The target is a POTRA domain-containing protein from Flavobacteriales, possibly a single domain of it. The site is mostly strands, with adjoining loops, and mixes hydrophobic and charged side chains.

Target sequence: MVKAIRIISLVSAFVLFSSSGSTEVHPLKMSFSKLEISSEGVVDLKTRIFLDDITEQLESLYGLDTVDFSAVETEATQTLQRYLTEHFFFEQSGKKSTLRINGVSFSQNRLAVEVHMSTENPLDVSKQLFLTNTLLCDADPKQKNDVIYREHRLRLSATNPKAQIQFK

Starting design, a 64-residue helical minibinder: MSELERLYFEAFNIMFDDPPPTGAEEDRIYELIARLTDVDEDDPEAVAAVEADAEEFLREVRSR

Predicted structure:
Amino acid sequence: MVKAIRIISLVSAFVLFSSSGSTEVHPLKMSFSKLEISSEGVVDLKTRIFLDDITEQLESLYGLDTVDFSAVETEATQTLQRYLTEHFFFEQSGKKSTLRINGVSFSQNRLAVEVHMSTENPLDVSKQLFLTNTLLCDADPKQKNDVIYREHRLRLSATNPKAQIQFK
Amino acid sequence: MSELERLYFEAFNIMFDDPPPTGAEEDRIYELIARLTDVDEDDPEAVAAVEADAEEFLREVRSR
Repeated sequence: MVKAIRIISLVSAFVLFSSSGSTEVHPLKMSFSKLEISSEGVVDLKTRIFLDDITEQLESLYGLDTVDFSAVETEATQTLQRYLTEHFFFEQSGKKSTLRINGVSFSQNRLAVEVHMSTENPLDVSKQLFLTNTLLCDADPKQKNDVIYREHRLRLSATNPKAQIQFK
Repeated sequence: MSELERLYFEAFNIMFDDPPPTGAEEDRIYELIARLTDVDEDDPEAVAAVEADAEEFLREVRSR
């Protein structure tokens, strides 16, 4: 029972306060995006991704050692940019439009990173528009990626990764 | 749109408001989104409870 002292300390604190709701809340397996597209096709996309989830995935996939999302130019943010190329993008007539990070910050409670993105060029508003979002679906098949656009909610996932966006 | 869906949209939009939510508000938003997503729609007491909590939160945010 050599390890019992450390376990007893943690268990006693947990047991004594179990009714208080002090247990750490597991992060949702979700991301949250608000999409705006101008009448000229200019994209403004803001995404919140849970920090622990994205950190773990970038470390696993790319060997990222230092997690610093304080600026666009950091290794962490550039690694995230690489990840986005594969998981979060627009398509029109079979041509991919990659999201480019133009702003990044921690949320106020630091549970999430907020990422501001656009496309390099405005979208063609005369063509059908498709959005793919598989952020963190490669880490957990239960991941749901919610995108709101006007009055519409898109819930994208490993089994439903792509949806059509109506410009209207 | 259902009442649960409307409350989900309103809580969701607060994440991206200007000014952004405070840290305490952010914690509440994630909790409310989890409950709004997971509530058993066949349990009217559970639905009423999360709807009431979400409405109270939204009222608080909008009154500051």

All structures here are predicted, and every binding outcome is computed from them rather than measured.

## Mutant 1

F12L/F16Y/E26R is predicted to leave a far weaker binder. In the starting design, Phe12 and Phe16 of helix 1 cover target Phe32, while Glu26 of helix 2 forms a salt bridge with target Arg48. Arginine may repel that partner, but the mutant has no reliable pose to show it.

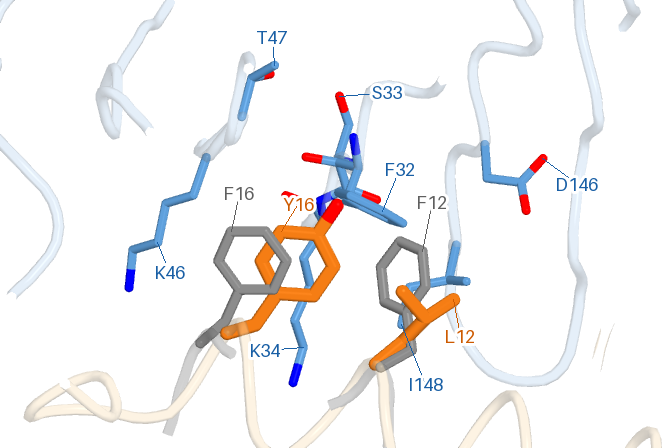
F16Y and F12L overlaid on the earlier pose near target Phe32, Lys34 and Ile148, with old side chains gray, new ones orange and target residues blue. Dashes in these pictures mark polar contacts in a single prediction; the text counts only contacts that most of the models share.

## Mutant 2

Should F9E/G23A/E26Q be adopted, the target is expected to be held far more weakly. No dependable pose emerges. Binder Phe9 lay against target Ile148 and Glu151, where a carboxylate may be unwelcome, and glutamine at 26 lacks the charge that paired with target Arg48.

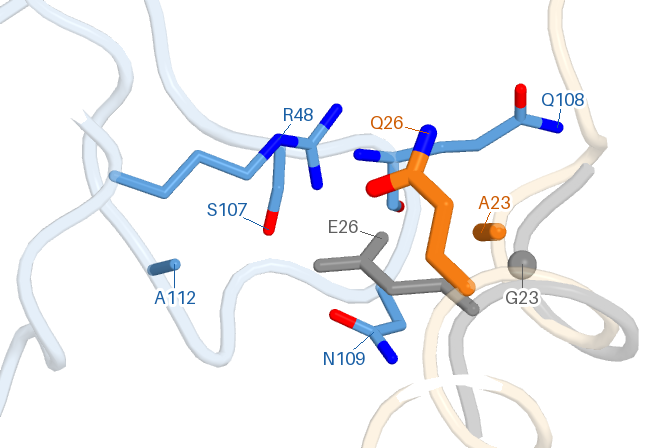
E26Q and G23A overlaid on the earlier pose near target Arg48, Gln108 and Asn109.

## Mutant 3

F12W/E26F/A34E likely makes the binder far looser than the current lead. Its placement is uncertain, but tryptophan may crowd the space between target Phe32 and Ile148, and phenylalanine cannot make the polar bonds of binder Glu26.

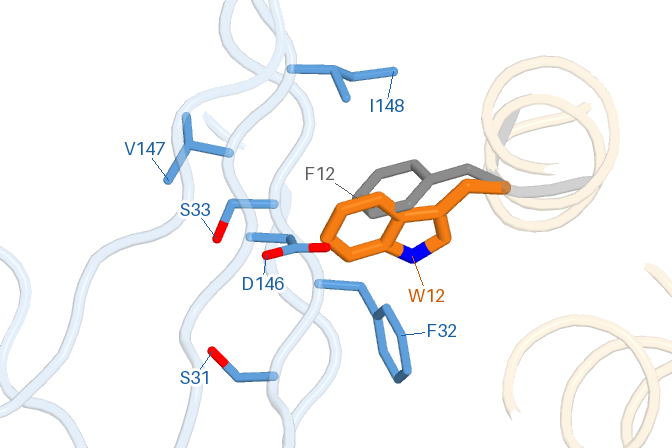
F12W overlaid on the earlier pose near target Phe32, Asp146 and Ile148.

## Mutant 4

If Y8F/Y30W/A34V is tested, it should come out far behind the current lead. Without their hydroxyls, binder positions 8 and 30 lose hydrogen bonds to target Asp146 and Arg48, respectively. Binder Val34 gains packing on target Leu28, apparently too little to compensate.

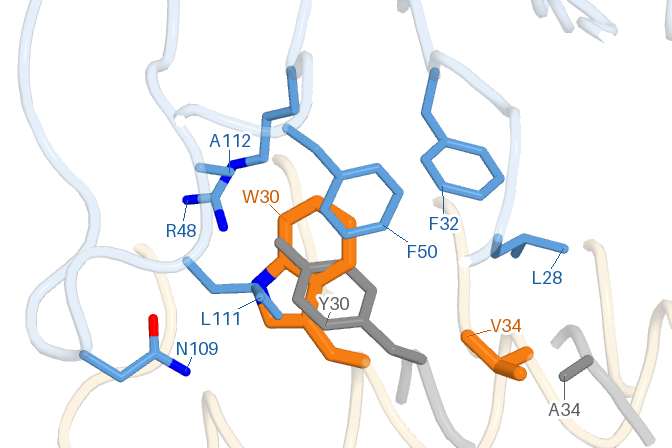
Y30W and A34V beside target Leu28, Phe32, Arg48 and Phe50.

## Mutant 5

Due to F12I/M15L/A34G, the predicted interaction is reinforced. Binder Ile12 still reaches target Phe32 and Ile148, and Leu15 keeps methionine's packing and backbone hydrogen bond to target Arg48. Binder Tyr30 loses its bond to that arginine but gains target Leu28. Compact aliphatic side chains may fit better, though no single mutation can be credited. This mutant becomes the current lead.

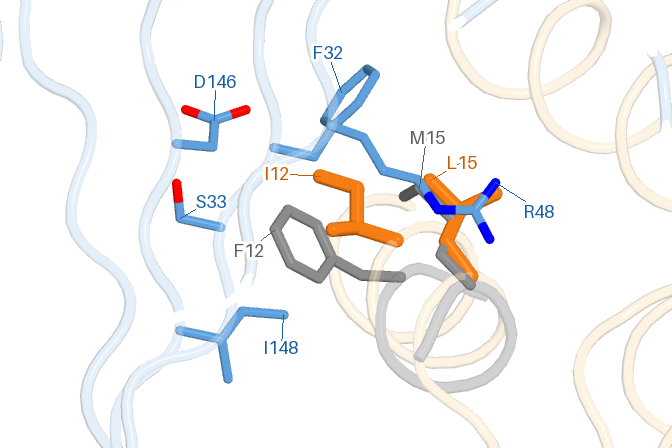
F12I and M15L beside target Phe32, Arg48 and Ile148.

## Mutant 6

With L15M/E26N/D27N, predicted binding goes down. Binder Met15 and Asn27 preserve their predecessors' contacts. The shorter, neutral Asn26 trades the salt bridge with target Arg48 for a hydrogen bond and loses its bonds to the backbone of target Gln108 and Asn109, a plausible cause.

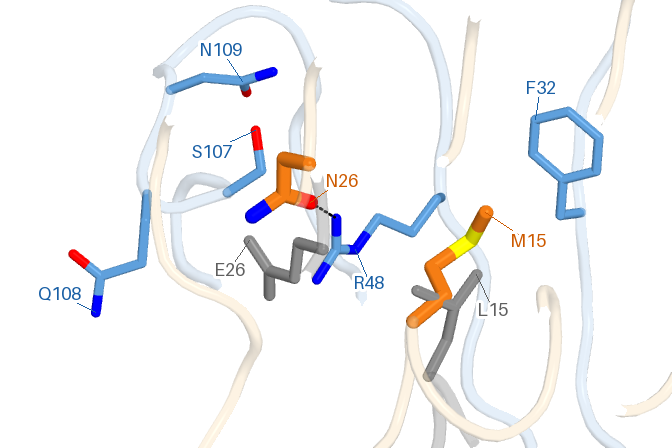
E26N and L15M beside target Phe32, Arg48 and Asn109.

## Mutant 7

N13L/L15M/E26N leaves a binder predicted to be about as good. Binder Asn26 again gives up the salt bridge. Leu13, however, replaces a hydrogen bond to target Lys34 with packing on that lysine and target Ile148, which may offset the loss. The current lead stays.

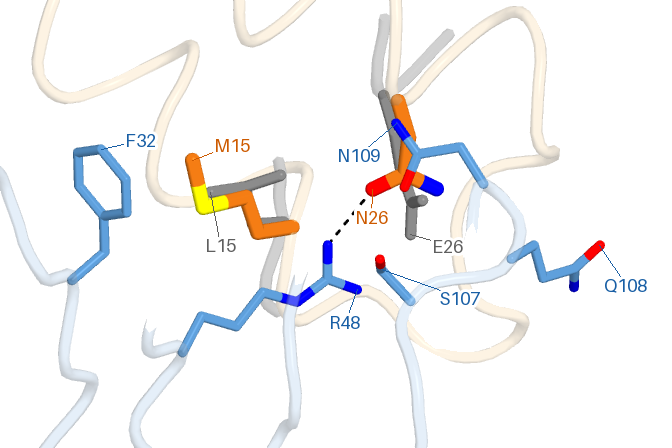
E26N and L15M near target Arg48, Ser107 and Gln108.

## Mutant 8

Should Y8F/P21H/Y30A be adopted, the modelled hold on the target will be far weaker. No trustworthy pose results. Binder Tyr8 had been hydrogen-bonding to target Asp146 and Arg155, which phenylalanine cannot do, and alanine is probably too small for the hydrophobic patch under binder Tyr30.

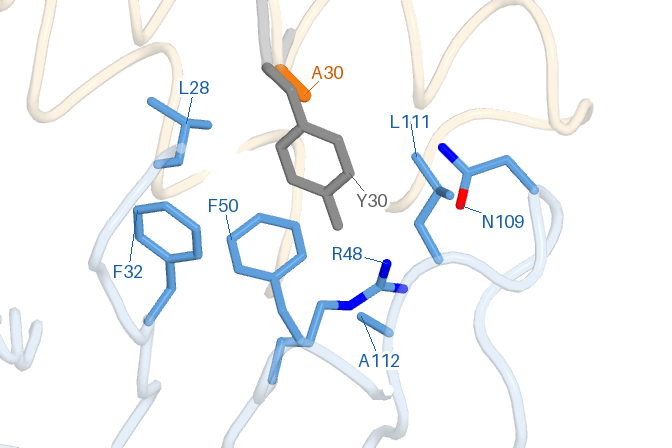
Y30A overlaid on the earlier pose near target Leu28, Phe32, Phe50 and Leu111.

## Mutant 9

F16A/E26M/D38E likely makes a much looser binder, with no settled pose. The ring of binder Phe16 spanned target Phe32, Ser33, Lys34, Lys46 and Arg48, a surface a methyl group cannot cover. The charge at binder position 26 disappears too.

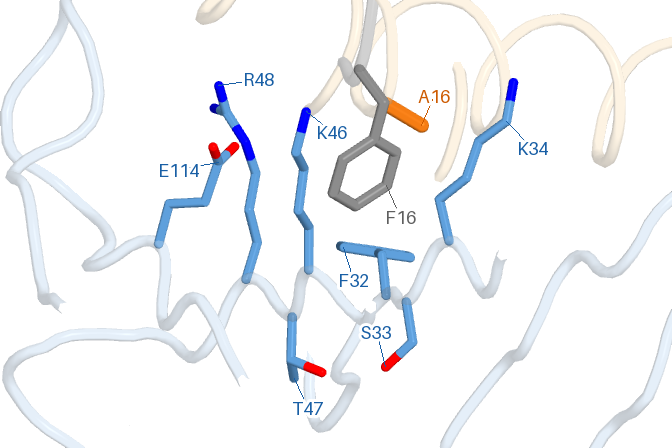
F16A overlaid on the earlier pose near target Phe32, Lys34, Lys46 and Arg48.

## Mutant 10

In prediction, F16M/E26R/D38E comes out far behind the current lead, again without a reliable placement. Methionine is hydrophobic but lacks the flat face of binder Phe16, and Arg26 would put a positive charge by target Arg48. Either could be responsible.

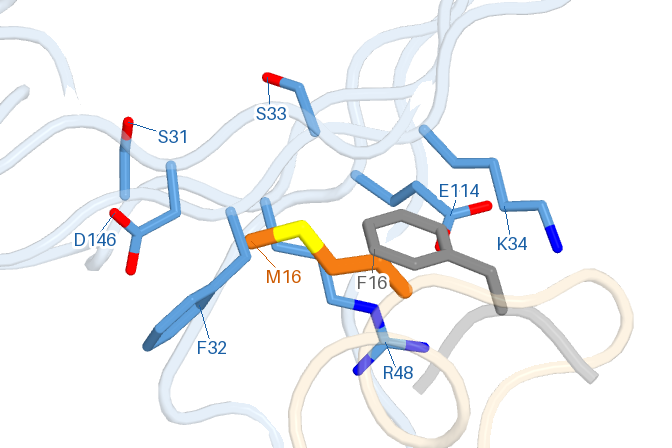
F16M overlaid on the earlier pose near target Phe32, Lys34 and Arg48.

## Mutant 11

Due to F9I/A11L/N13L, the computed interaction is strengthened. Binder Ile9 stays on target Ile148 and Arg153, while Leu13 swaps the hydrogen bond to target Lys34 for packing on Lys34 and Ile148, echoing mutant 7. Binder Glu5 gains a salt bridge with target Arg153, and Leu11 makes no lasting contact. Fuller hydrophobic cover of Ile148 may explain the gain. This becomes the current lead.

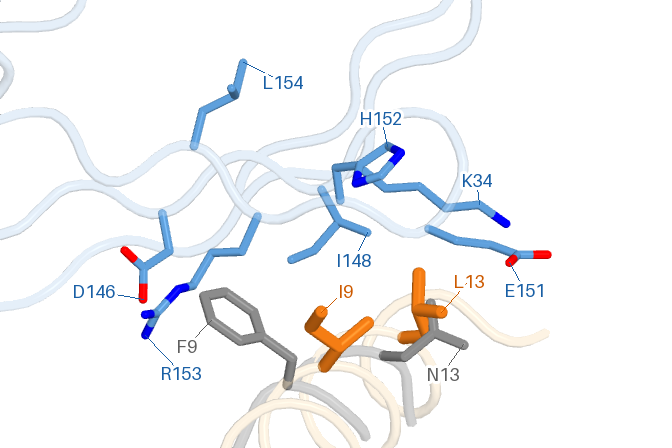
F9I and N13L beside target Lys34, Ile148 and Arg153.

## Mutant 12

With E5L/L15I/I33Y, predicted binding drops sharply. Binder Leu5 cannot keep the salt bridge to target Arg153, and Ile15 loses target Phe32 and the backbone bond to Arg48. Binder Tyr33 now bonds to target Arg155 while Tyr8 no longer does, suggesting a shifted fit.

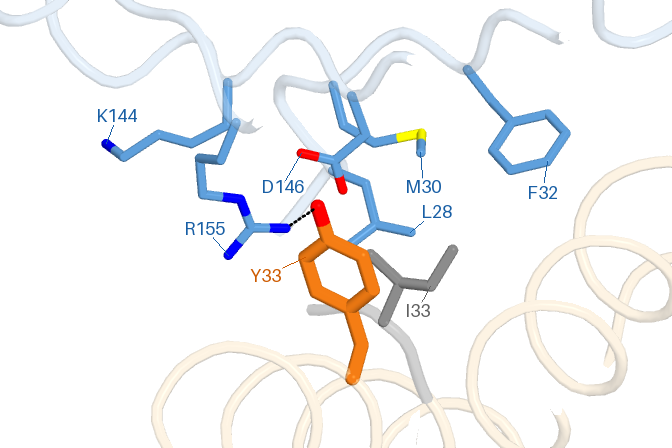
I33Y beside target Leu28, Met30 and Arg155.

## Mutant 13

L13G/F16Q/E26Q leaves a far weaker binder in prediction, with no convincing pose. Glycine removes the side chain covering target Ile148 and may loosen helix 1, while the glutamines replace the binder's broadly packed ring and its charged partner for target Arg48.

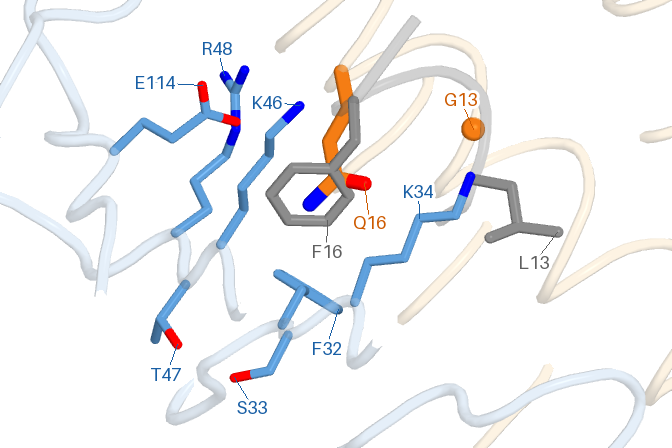
F16Q and L13G overlaid on the earlier pose near target Phe32, Lys34 and Lys46.

## Mutant 14

Should L15Y/G23Q/E26V be adopted, the target is predicted to be held much more weakly. Binder Tyr15 keeps leucine's contacts and Gln23 bonds to the backbone of target Asn109. But Val26 makes no stable contact, and binder Asp27 and Glu5 lose their bonds to target Asn109 and Arg153, respectively. These polar losses may dominate.

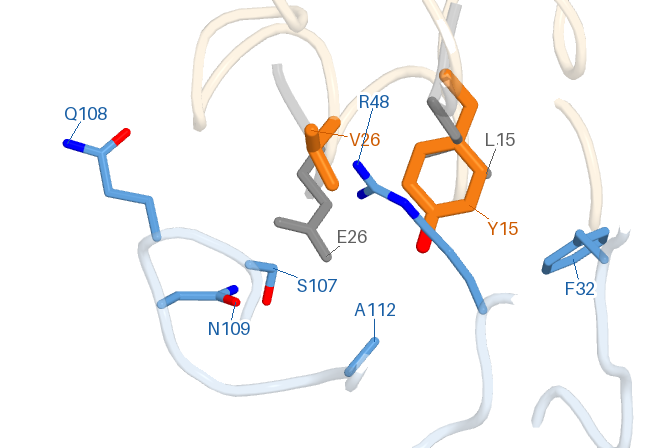
L15Y and E26V near target Phe32, Arg48 and Asn109.

## Mutant 15

L15Q/E26S/Y30I likely makes the binder neither tighter nor looser, so the current lead stays. Binder Gln15 keeps the backbone bond to target Arg48, Ser26 merely rests on target Asn109, and Ile30 retains target Leu28 and Phe50. The contacts do not explain why so much can be lost, but the Glu26 salt bridge appears dispensable here.

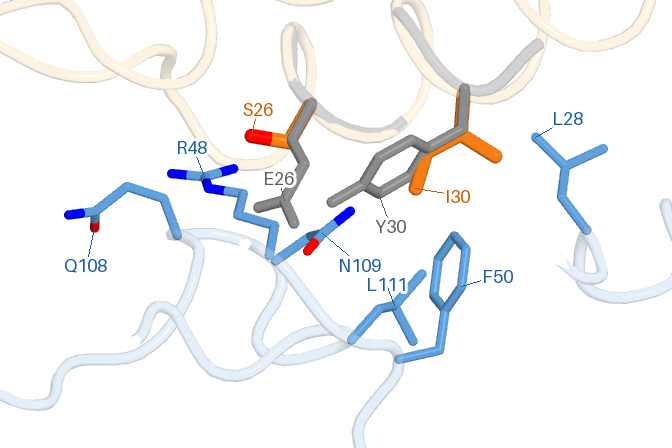
Y30I and E26S near target Leu28, Phe50 and Asn109, with the old binder overlaid on the new pose.

## Mutant 16

If Y8G/F16Y/E26P is tested, it should fall far behind the current lead. Its pose is unresolved. Glycine removes binder Tyr8's bonds to target Asp146 and Arg155, proline may distort helix 2, and the added hydroxyl at 16 may not fit.

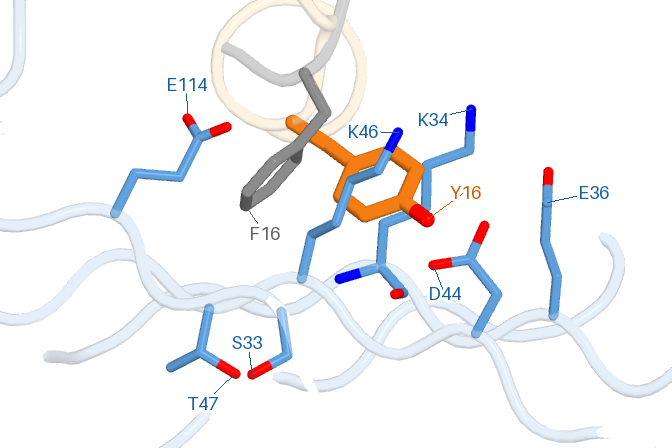
F16Y overlaid on the earlier pose near target Lys34, Lys46 and Glu114.

## Mutant 17

Under L15M/D27N/E45A, the predicted interaction is essentially undisturbed, and the current lead stays. Binder Met15 matches leucine's contacts, Asn27 still bonds to target Asn109, and position 45 has no steady target partner. In hindsight, this points to E26N as the liability in mutant 6.

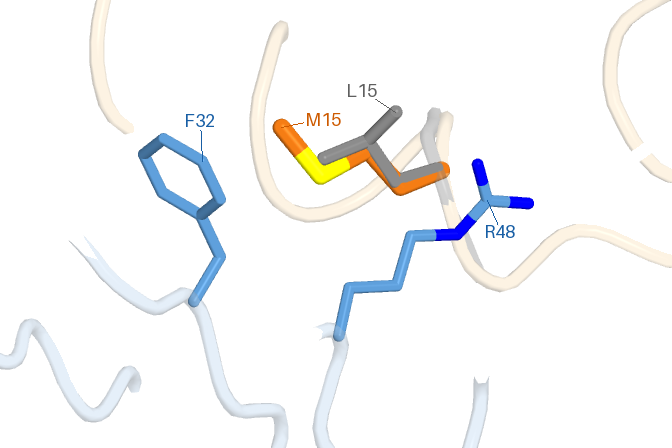
L15M beside target Phe32 and Arg48.

## Mutant 18

With I9T/L13V/P21Q, predicted binding goes down. Binder Thr9 loses target Arg153, Val13 only grazes target Ile148, and Glu5's salt bridge disappears. New bonds from the backbone of binder Gln21 to target Gln108, and from binder Asp17 to target Lys34, apparently cannot replace these.

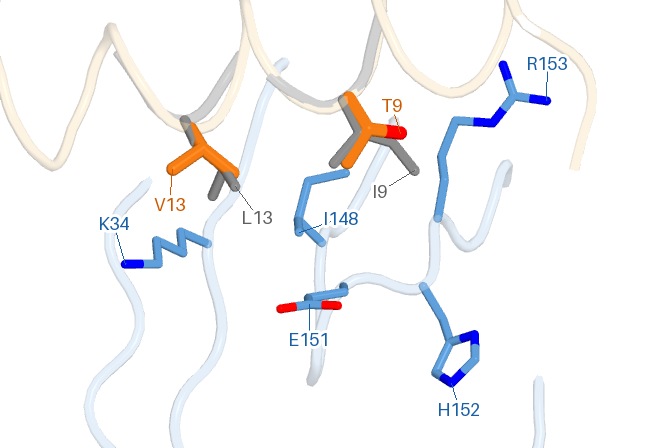
I9T and L13V beside target Lys34, Ile148 and Arg153.

## What the predictions favor

The best design is mutant 11, which carries F9I/A11L/F12I/N13L/M15L/A34G. It is predicted to bind far better than the starting design, with a confidently modelled interface.

Final sequence: MSELERLYIELILILFDDPPPTGAEEDRIYELIGRLTDVDEDDPEAVAAVEADAEEFLREVRSR

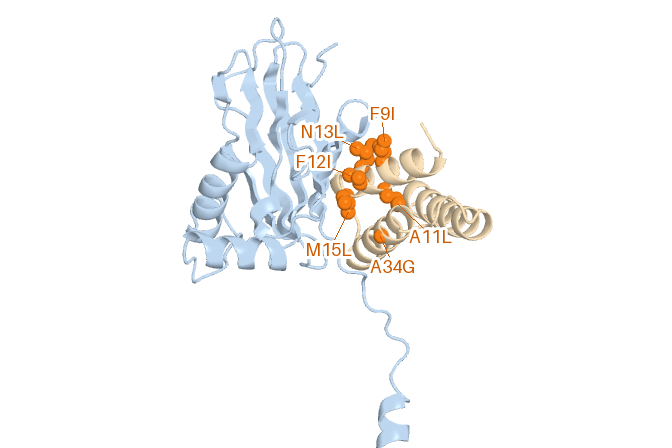
The final complex, with the target pale blue, the binder pale orange and side chains that differ from the start as orange spheres.

The predictions favor hydrophobic cover of target Phe32 and Ile148: isoleucine at binder positions 9 and 12, leucine at 13, and leucine or methionine at 15, whose backbone bonds to target Arg48. Binder position 30 seems to need a sizeable hydrophobic side chain over target Leu28 and Phe50, with tyrosine or isoleucine serving.

Binder Tyr8 and Phe16 are best kept. Every mutant replacing either is predicted to bind far worse, though always alongside other mutations.

Around this core, the predictions favor binder Glu5 facing target Arg153, aspartate or asparagine at 27 facing target Asn109, and Glu26 facing target Arg48, although asparagine or serine at 26 is tolerated in some combinations. They disfavor mutants with arginine, glutamine, proline or hydrophobic residues at 26, shorter or more polar substitutes for Ile9 and Leu13, or tryptophan at 12 or 30.